Side-chain replacements in a minibinder against adenylosuccinate synthase

The target was adenylosuccinate synthase from Methylobacteriaceae.

Target sequence: MKTHAIPLFLALSLATGHVLAHGEAPQAVHGGLVQEAQEMWLELVVKGTEVTVYVLDEARKPVPASQIVGTATVLVGGKSYKVDLSPTGANSVQGTLPVAATSQIVATVSLKIGGKAATARFTNKA

Starting binder sequence: NNSLFLSEEEKEELYQLIMNQFFQILDMAQDAPSEQEAQRYLRNFRRTLKRYKKMFKEMGIDEEFLSQLDGIIEFILDVIADTEEEFEANQ

Computed backbone of the complex, before any changes:
Amino acid sequence: MKTHAIPLFLALSLATGHVLAHGEAPQAVHGGLVQEAQEMWLELVVKGTEVTVYVLDEARKPVPASQIVGTATVLVGGKSYKVDLSPTGANSVQGTLPVAATSQIVATVSLKIGGKAATARFTNKA
Amino acid sequence: NNSLFLSEEEKEELYQLIMNQFFQILDMAQDAPSEQEAQRYLRNFRRTLKRYKKMFKEMGIDEEFLSQLDGIIEFILDVIADTEEEFEANQ
Repeated sequence: MKTHAIPLFLALSLATGHVLAHGEAPQAVHGGLVQEAQEMWLELVVKGTEVTVYVLDEARKPVPASQIVGTATVLVGGKSYKVDLSPTGANSVQGTLPVAATSQIVATVSLKIGGKAATARFTNKA
Repeated sequence: NNSLFLSEEEKEELYQLIMNQFFQILDMAQDAPSEQEAQRYLRNFRRTLKRYKKMFKEMGIDEEFLSQLDGIIEFILDVIADTEEEFEANQ
């Protein structure tokens, strides 16, 4: 049993890994963190005081920024900051923190996209 | 009622230990089988943080450190509230 379990586990991991990679989150093309919410994909980029969210729909196509309304809440140095996000690119919305973020990212993004509410949580375990 | 005096370095280490616990809770919440389970993990950790805060206050840890725990607690409450609004909006 033990010997048979080891080969089966490895085979399942490899096959499942290829299937999961094929159906997994899109690559972070902006150097941020990617999370799924309501079958959409959100990429969060936090650089200094800038908080940017890029949105792809369920078919991984850019969602026009004009359809996106929401906030980001970021924990920096033991304080929680909530900022409004405004269109800044084709499929991105951005807000500004009152203090610069550290390398340790803990954030929540709450969006309304075409009337659908979507919330995602982000952390990078730094 | 014992007093505890920590250096700034020791307080930073303690904060980072608590943040490491919080990172683990956020990972569990993100991988949870339902949003209800995710919120339960967050609520339980909020209760743990309140317990930590009470214990540290009784030990005499300064209010600036305790306010950092309040920041984590406030963040958790905002996450829970946003998620409840999402659930109601999408019904």

All structures and outcomes described here were predicted by a structural model, and none was verified by measurement.

The first variant, D78V in the binder's third helix, came out ahead in the prediction. Asp78 had only grazed target Thr73 and Ser80, whereas valine packed against Thr73, and binder Phe75 gained contact with target Thr108. A small nonpolar side chain probably suited the threonine's methyl group better than a carboxylate did. Although binder Asp82 lost its salt bridge to target Lys82, this variant became the parent.

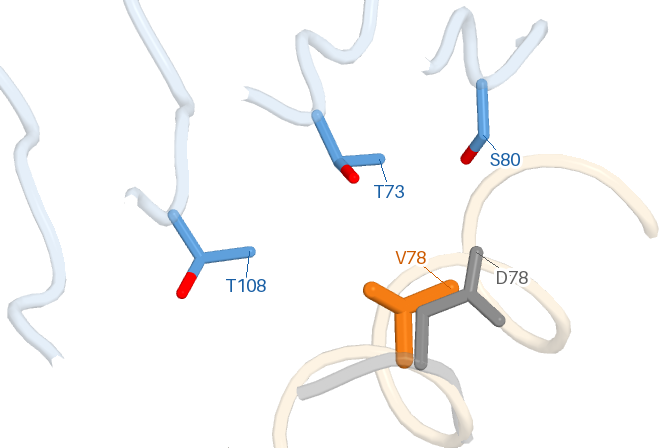
D78V beside target Thr73, Ser80 and Thr108, with the old side chain in gray, the new one in orange and target residues in blue. Only one of the repeated predictions is pictured each time, with dashes for its possible hydrogen bonds; the text goes by what most predictions agree on, which may be fewer bonds.

With L26R+F75Y, in the first and third helices, predicted affinity fell sharply. Binder Phe75 had rested on a strand surface formed by target Thr73, Leu75, Val106, Ala107 and Thr108, while binder Leu26 lay near target Val106 and Arg121. The variant could not be placed reliably on the target. Repulsion between the two arginines was one possible cause, but neither replacement was tested alone.

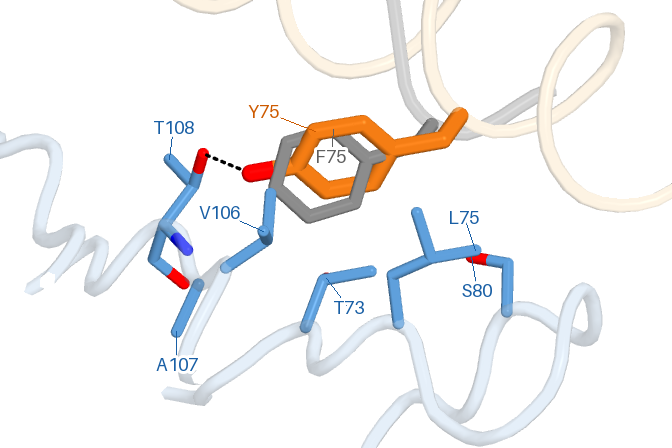
F75Y with target Thr73, Leu75, Ser80, Val106, Ala107 and Thr108.

E86I, late in the third helix, was predicted to be strongly deleterious. Glu86 had hydrogen-bonded to target Gln38 and the backbone of Thr119 while lying against Ala117 and Ala118. Isoleucine kept only the packing on target Thr119, the binder shifted, and its Glu35 lost a salt bridge to target Arg121. Isoleucine apparently gave up the polar contacts without fitting the patch well enough to compensate.

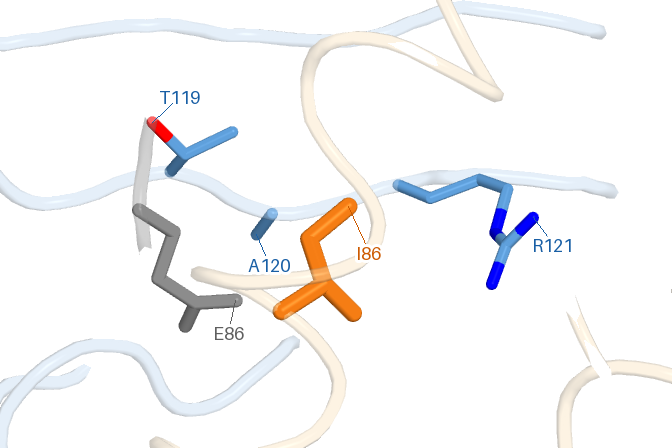
E86I near target Thr119, Ala120 and Arg121, with the old binder laid onto the new pose.

F75Y+E86L left predicted binding about unchanged. Tyrosine stayed on the same strand surface as phenylalanine and added hydrogen bonds to target Thr108 and the backbone of Ala107 and Thr108. In a shifted pose, binder Leu86 lay on target Ser110, Leu111 and Lys112, away from the glutamate's old patch. Gains and losses may have cancelled, and the parent was kept. That tyrosine was accommodated here cast more suspicion on L26R in the earlier pair.

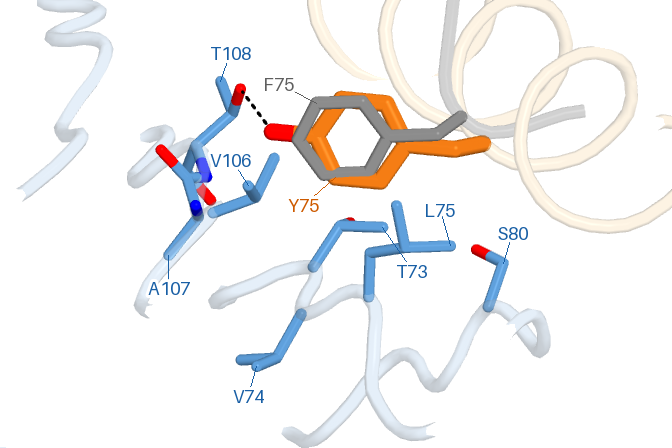
F75Y among target Thr73, Val74, Leu75, Val106, Ala107 and Thr108.

Y15H+E86V came out far behind in the prediction. Tyr15, in the binder's first helix, had packed against the target loop at Gly78 and hydrogen-bonded to its backbone, but the shorter histidine found no lasting contact. Val86 only brushed target Ala117, and the pose moved. Loosening two distant parts of the interface together may have been the problem, though the cost could not be assigned to either replacement.

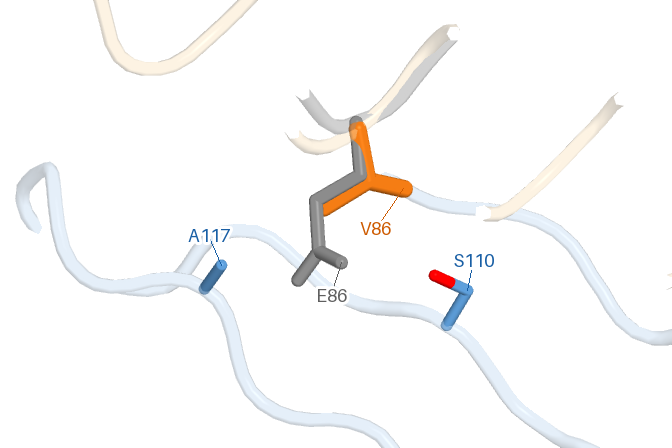
E86V near target Ser110 and Ala117, with the old binder laid onto the new pose.

Predicted binding was much weaker for I72F+E74M, both in the third helix. The original residues had been marginal at the interface, Ile72 just reaching target Leu75 and Glu74 just reaching target Ser80. No dependable bound arrangement emerged for the variant, and those faint contacts did not explain so large a loss.

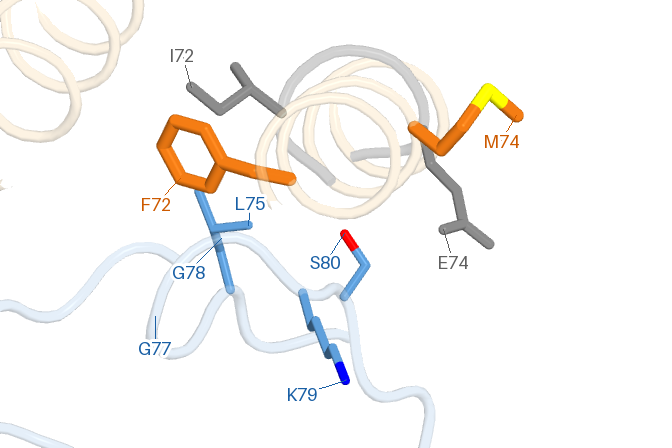
I72F+E74M laid onto the earlier design's pose, near target Leu75, Gly77, Gly78, Lys79 and Ser80.

Q16R+S67T was far inferior by the score. Gln16 in the binder's first helix had hydrogen-bonded to target Gln104, while arginine held no steady contact. Nearby, binder Tyr15 and Met19 came away from target Gly78 and Leu75. Position 67, in the third helix, skimmed target Gly78 as either serine or threonine, so the longer, charged arginine seemed the likelier cause, though it was not isolated.

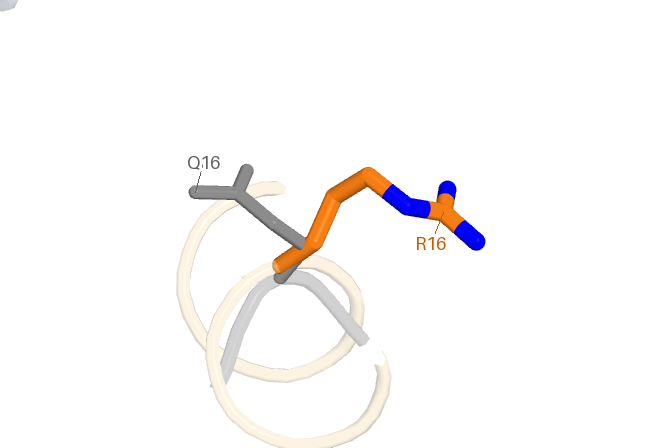
Q16R, with the old binder laid onto the new pose.

N90I, near the binder's C terminus, made predicted affinity fall steeply. Asn90 had lain against target Ala117 and hydrogen-bonded to its backbone. An isoleucine side chain cannot form that bond, and this one merely grazed target Gln38. Binder Glu86 also lost its bond to the backbone of target Thr119, suggesting that the asparagine helped fasten this end of the third helix to the strand.

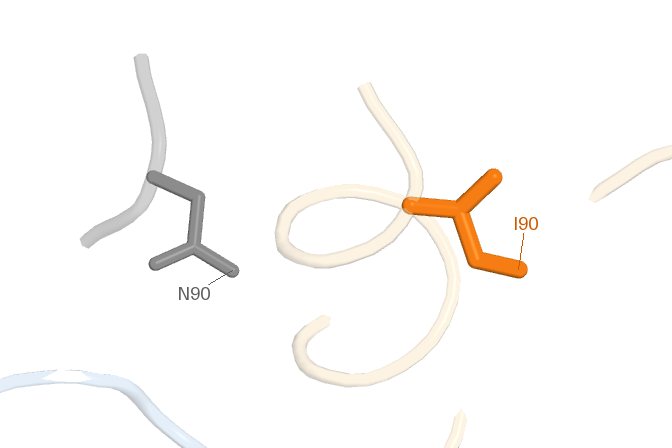
N90I, with the old binder superposed on the new pose.

For Q30N+E86V, predicted affinity rose. Gln30 in the first helix had made only glancing contact with target Gln35 and Arg121, whereas the shorter asparagine hydrogen-bonded to both the backbone and the side chain of Arg121. Binder Val86 gave up the glutamate's hydrogen bonds but this time packed across target Gln38, Ala117, Ala118 and Thr119. Binder Leu26 also settled onto target Val106 and Thr123. Since valine had fared poorly alongside Y15H, its fit probably depended on how the rest of the binder sat. Both replacements were carried forward in the new parent.

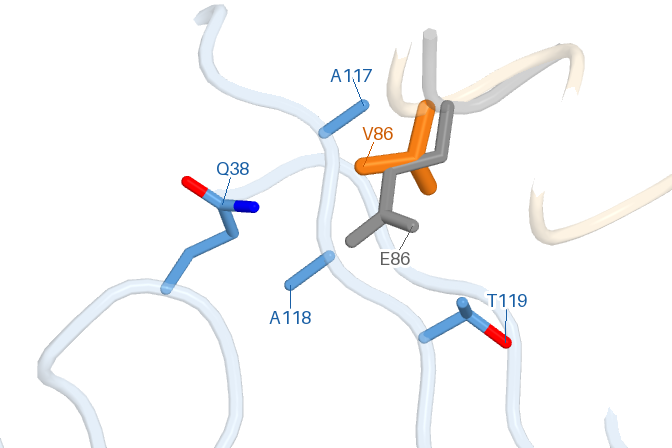
E86V with target Gln38, Ala117, Ala118 and Thr119.

D82S, in the third helix, was predicted to be highly deleterious. Asp82 had rested against target Ser110, while serine met target Lys82 in a displaced pose. Some new contacts formed along that helix, but binder Tyr15 and Gln16 lost their hydrogen bonds to target Gly78 and Gln104. The larger aspartate may have helped keep the whole binder aligned on the strands.

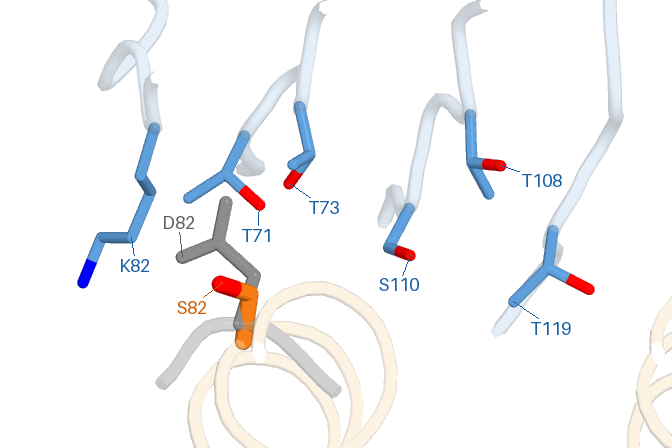
D82S among target Thr71, Thr73, Lys82, Thr108, Ser110 and Thr119.

E35H, in the second helix, was predicted to be neutral. The glutamate's salt bridge to target Arg121 disappeared, and histidine made no persistent contact in its place. Binder Thr83 picked up a hydrogen bond to that arginine, which may have offset the loss. The parent stayed as it was.

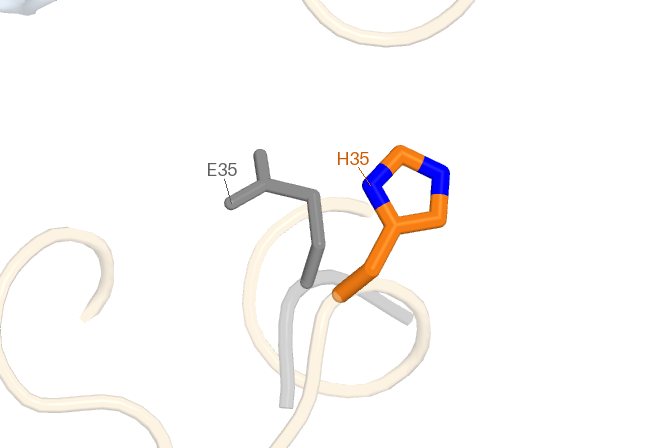
E35H, with the old binder laid onto the new pose.

Q39L+Q68K finished about level with the parent in the prediction and was not adopted. Position 39, in the second helix, had no regular target contact before or after. In the third helix, lysine lost the packing of Gln68 against target Gly78, and binder Tyr15 left that loop too. New packing of binder Ala29 and Asn30 against target Arg121 possibly made up the difference.

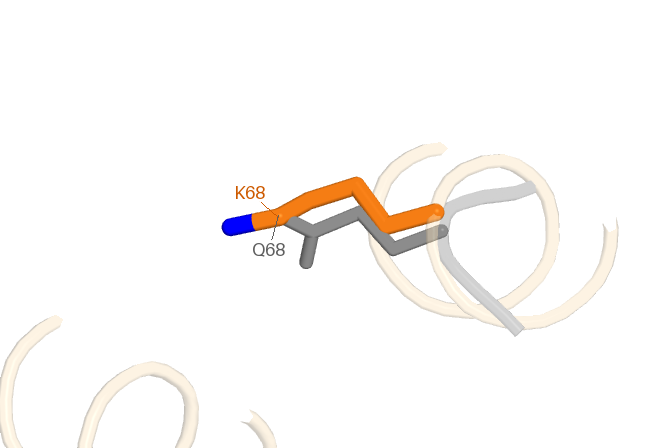
Q68K, with the old binder superposed on the new pose.

A29V+E35Q gave much weaker predicted binding. The backbone of Ala29, in the first helix, had hydrogen-bonded to target Arg121, the same residue that paired with binder Glu35. The variant's placement was too uncertain to show new contacts. Because E35H had shed the salt bridge at little cost, crowding by the branched valine was the more plausible explanation, though an unproven one.

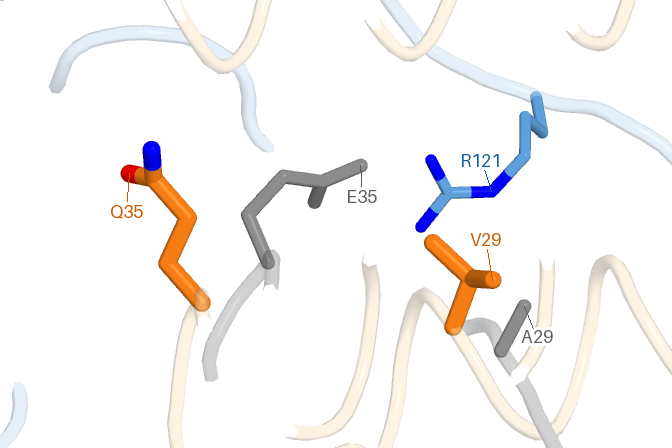
A29V+E35Q beside target Arg121, with the variant laid onto the earlier design's pose.

With E35N, predicted affinity hardly moved, and the parent was retained. Like histidine, asparagine lost the salt bridge to target Arg121, and binder Thr83 again bonded to the arginine instead. Binder Asp82 also gained a hydrogen bond to target Thr108. Together, the two single replacements suggested that a negative charge at binder position 35 was dispensable.

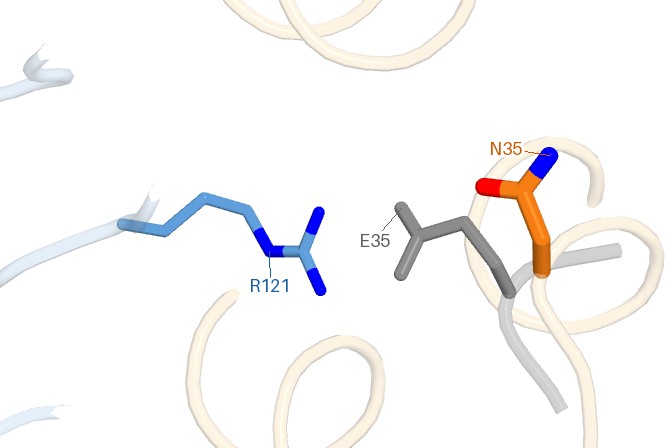
E35N beside target Arg121.

Q16M+V78L fell far behind the parent in the prediction. Methionine lost the glutamine's hydrogen bond to target Gln104, while leucine still packed against target Thr73 as valine had. The binder shifted, and its Tyr15 parted from target Gly78. The resemblance to the variant containing Q16R pointed toward a role for the Gln16 amide, but the extra bulk of leucine could also have moved the pose.

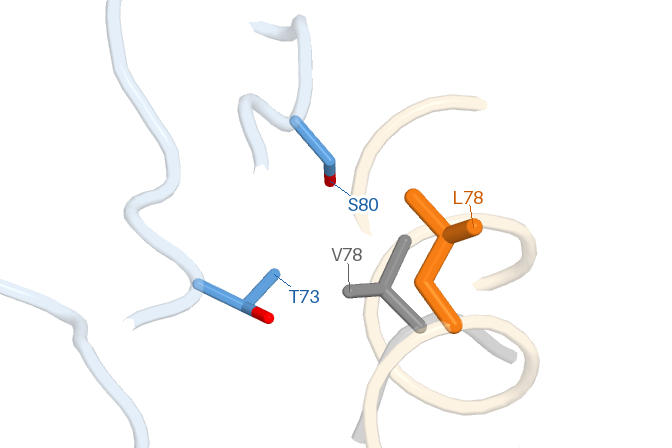
V78L near target Thr73 and Ser80, with the old binder laid onto the new pose.

F75L+T83V, both in the third helix, was markedly inferior by the score. The new leucine reached target Thr73, Val106 and Thr108 but no longer covered target Val74, Leu75 and Ala107. Binder position 83 stayed at the fringe of target Thr119 and Arg121. The pose changed, and binder Phe22 and Leu26 lost packing as well. A broad aromatic ring probably covered this strand surface better than leucine, although removing the threonine's hydroxyl may have contributed.

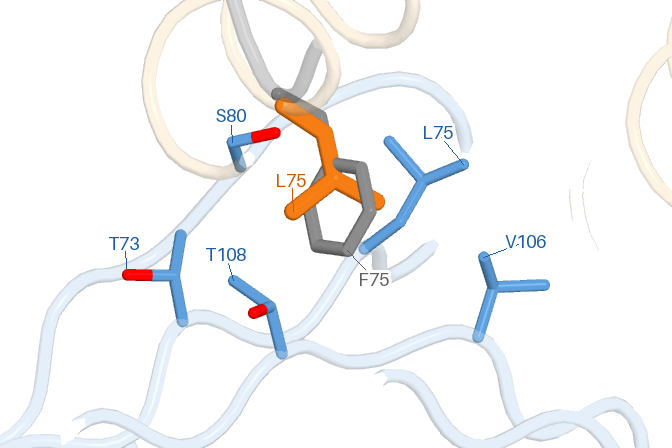
F75L with target Thr73, Leu75, Ser80, Val106 and Thr108, the old binder laid onto the new pose.

F22L+D27N, both in the first helix, was predicted to be beneficial. Asp27 had formed a salt bridge with target Lys125, and the neutral asparagine hydrogen-bonded to that loop residue's backbone instead. Binder Leu22 only skimmed target Leu75 and Val106, where phenylalanine had packed. Elsewhere, binder Ala29 closed onto target Arg121, and binder Asp82 bonded to target Thr108. A bond to the backbone may have located the helix more precisely than one to a flexible lysine tip, but the two replacements were not separated. This variant became the parent.

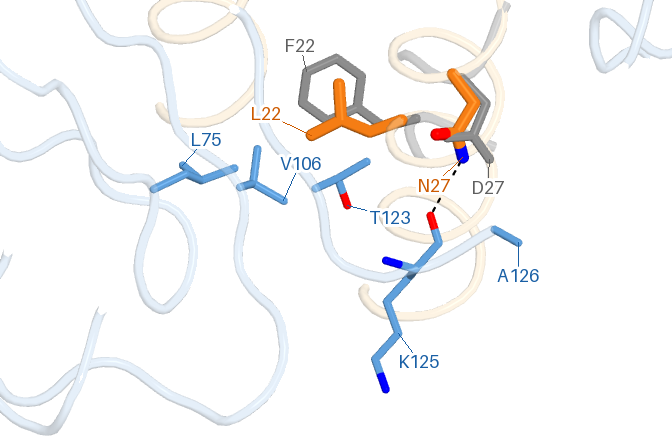
F22L+D27N near target Leu75, Val106, Thr123, Lys125 and Ala126, with the old binder laid onto the new pose.

Predicted binding was weaker with F23Y+A38L. In the first helix, tyrosine kept the contacts of Phe23 with target Gln104, Val106 and Lys125 and added Thr123. Position 38, in the second helix, scarcely reached target Arg121 as either residue, yet that arginine lost its packing with binder Ala29 and its salt bridge with binder Glu35. Leucine may have disturbed the arginine's surroundings, or the tyrosine hydroxyl may have been costly to bury. Neither replacement was kept.

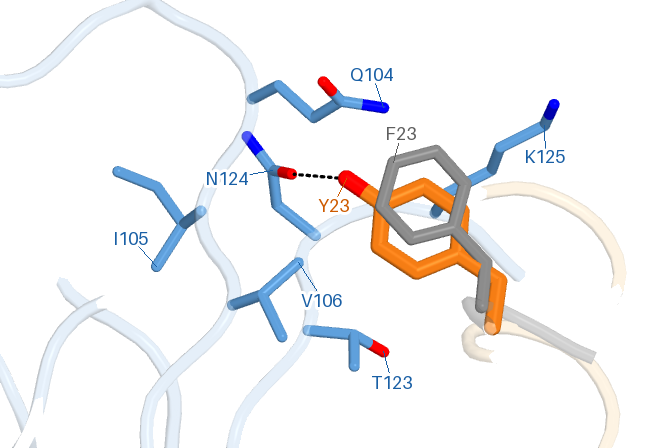
F23Y among target Gln104, Ile105, Val106, Thr123, Asn124 and Lys125.

The best design overall carried F22L+D27N+Q30N+D78V+E86V. It came out far ahead of the starting binder in the prediction, with a confidently modelled interface.

Final binder sequence: NNSLFLSEEEKEELYQLIMNQLFQILNMANDAPSEQEAQRYLRNFRRTLKRYKKMFKEMGIDEEFLSQLDGIIEFILVVIADTEEVFEANQ

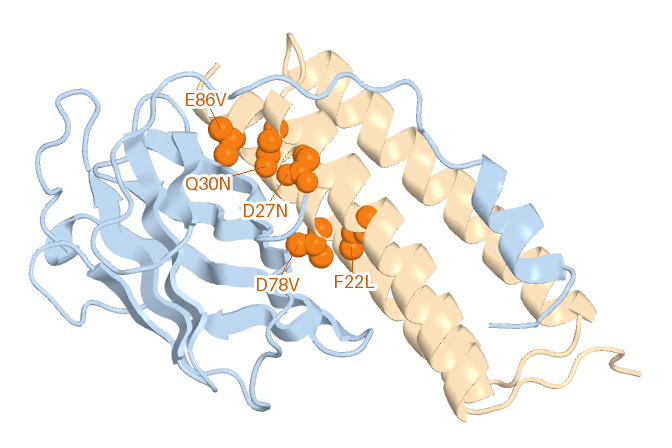
The whole final complex, with the target in pale blue, the binder in pale orange and the side chains that differ from the start as orange spheres.

For this target, the predictions favored a binder whose first and third helices laid nonpolar side chains across the strands, with hydrogen bonds around them. At the centre, binder position 75 called for an aromatic ring over target Thr73, Leu75 and Val106 to Thr108, supported by compact valines at binder positions 78 and 79. Binder Met19, Phe23 and Leu26 extended that packing. Valine suited binder position 86 when paired with Asn30, whereas isoleucine introduced alone did not.

Around this core, the favored design used neutral amides: binder Gln16 to target Gln104, and binder Asn27, Asn30 and Asn90 to the backbones of target Lys125, Arg121 and Ala117, respectively. It also kept binder Tyr15 on the target's Gly78 loop and binder Asp82 beside target Thr108 and Ser110. The salt bridge from binder Glu35 appeared optional.

The predictions argued most directly against D82S, E86I and N90I, each tested alone. With less certainty, because the evidence came from pairs, they also disfavored replacing binder Tyr15 or Gln16, removing the ring at position 75, introducing I72F+E74M, and putting larger side chains near target Arg121 at binder positions 26, 29 and 38.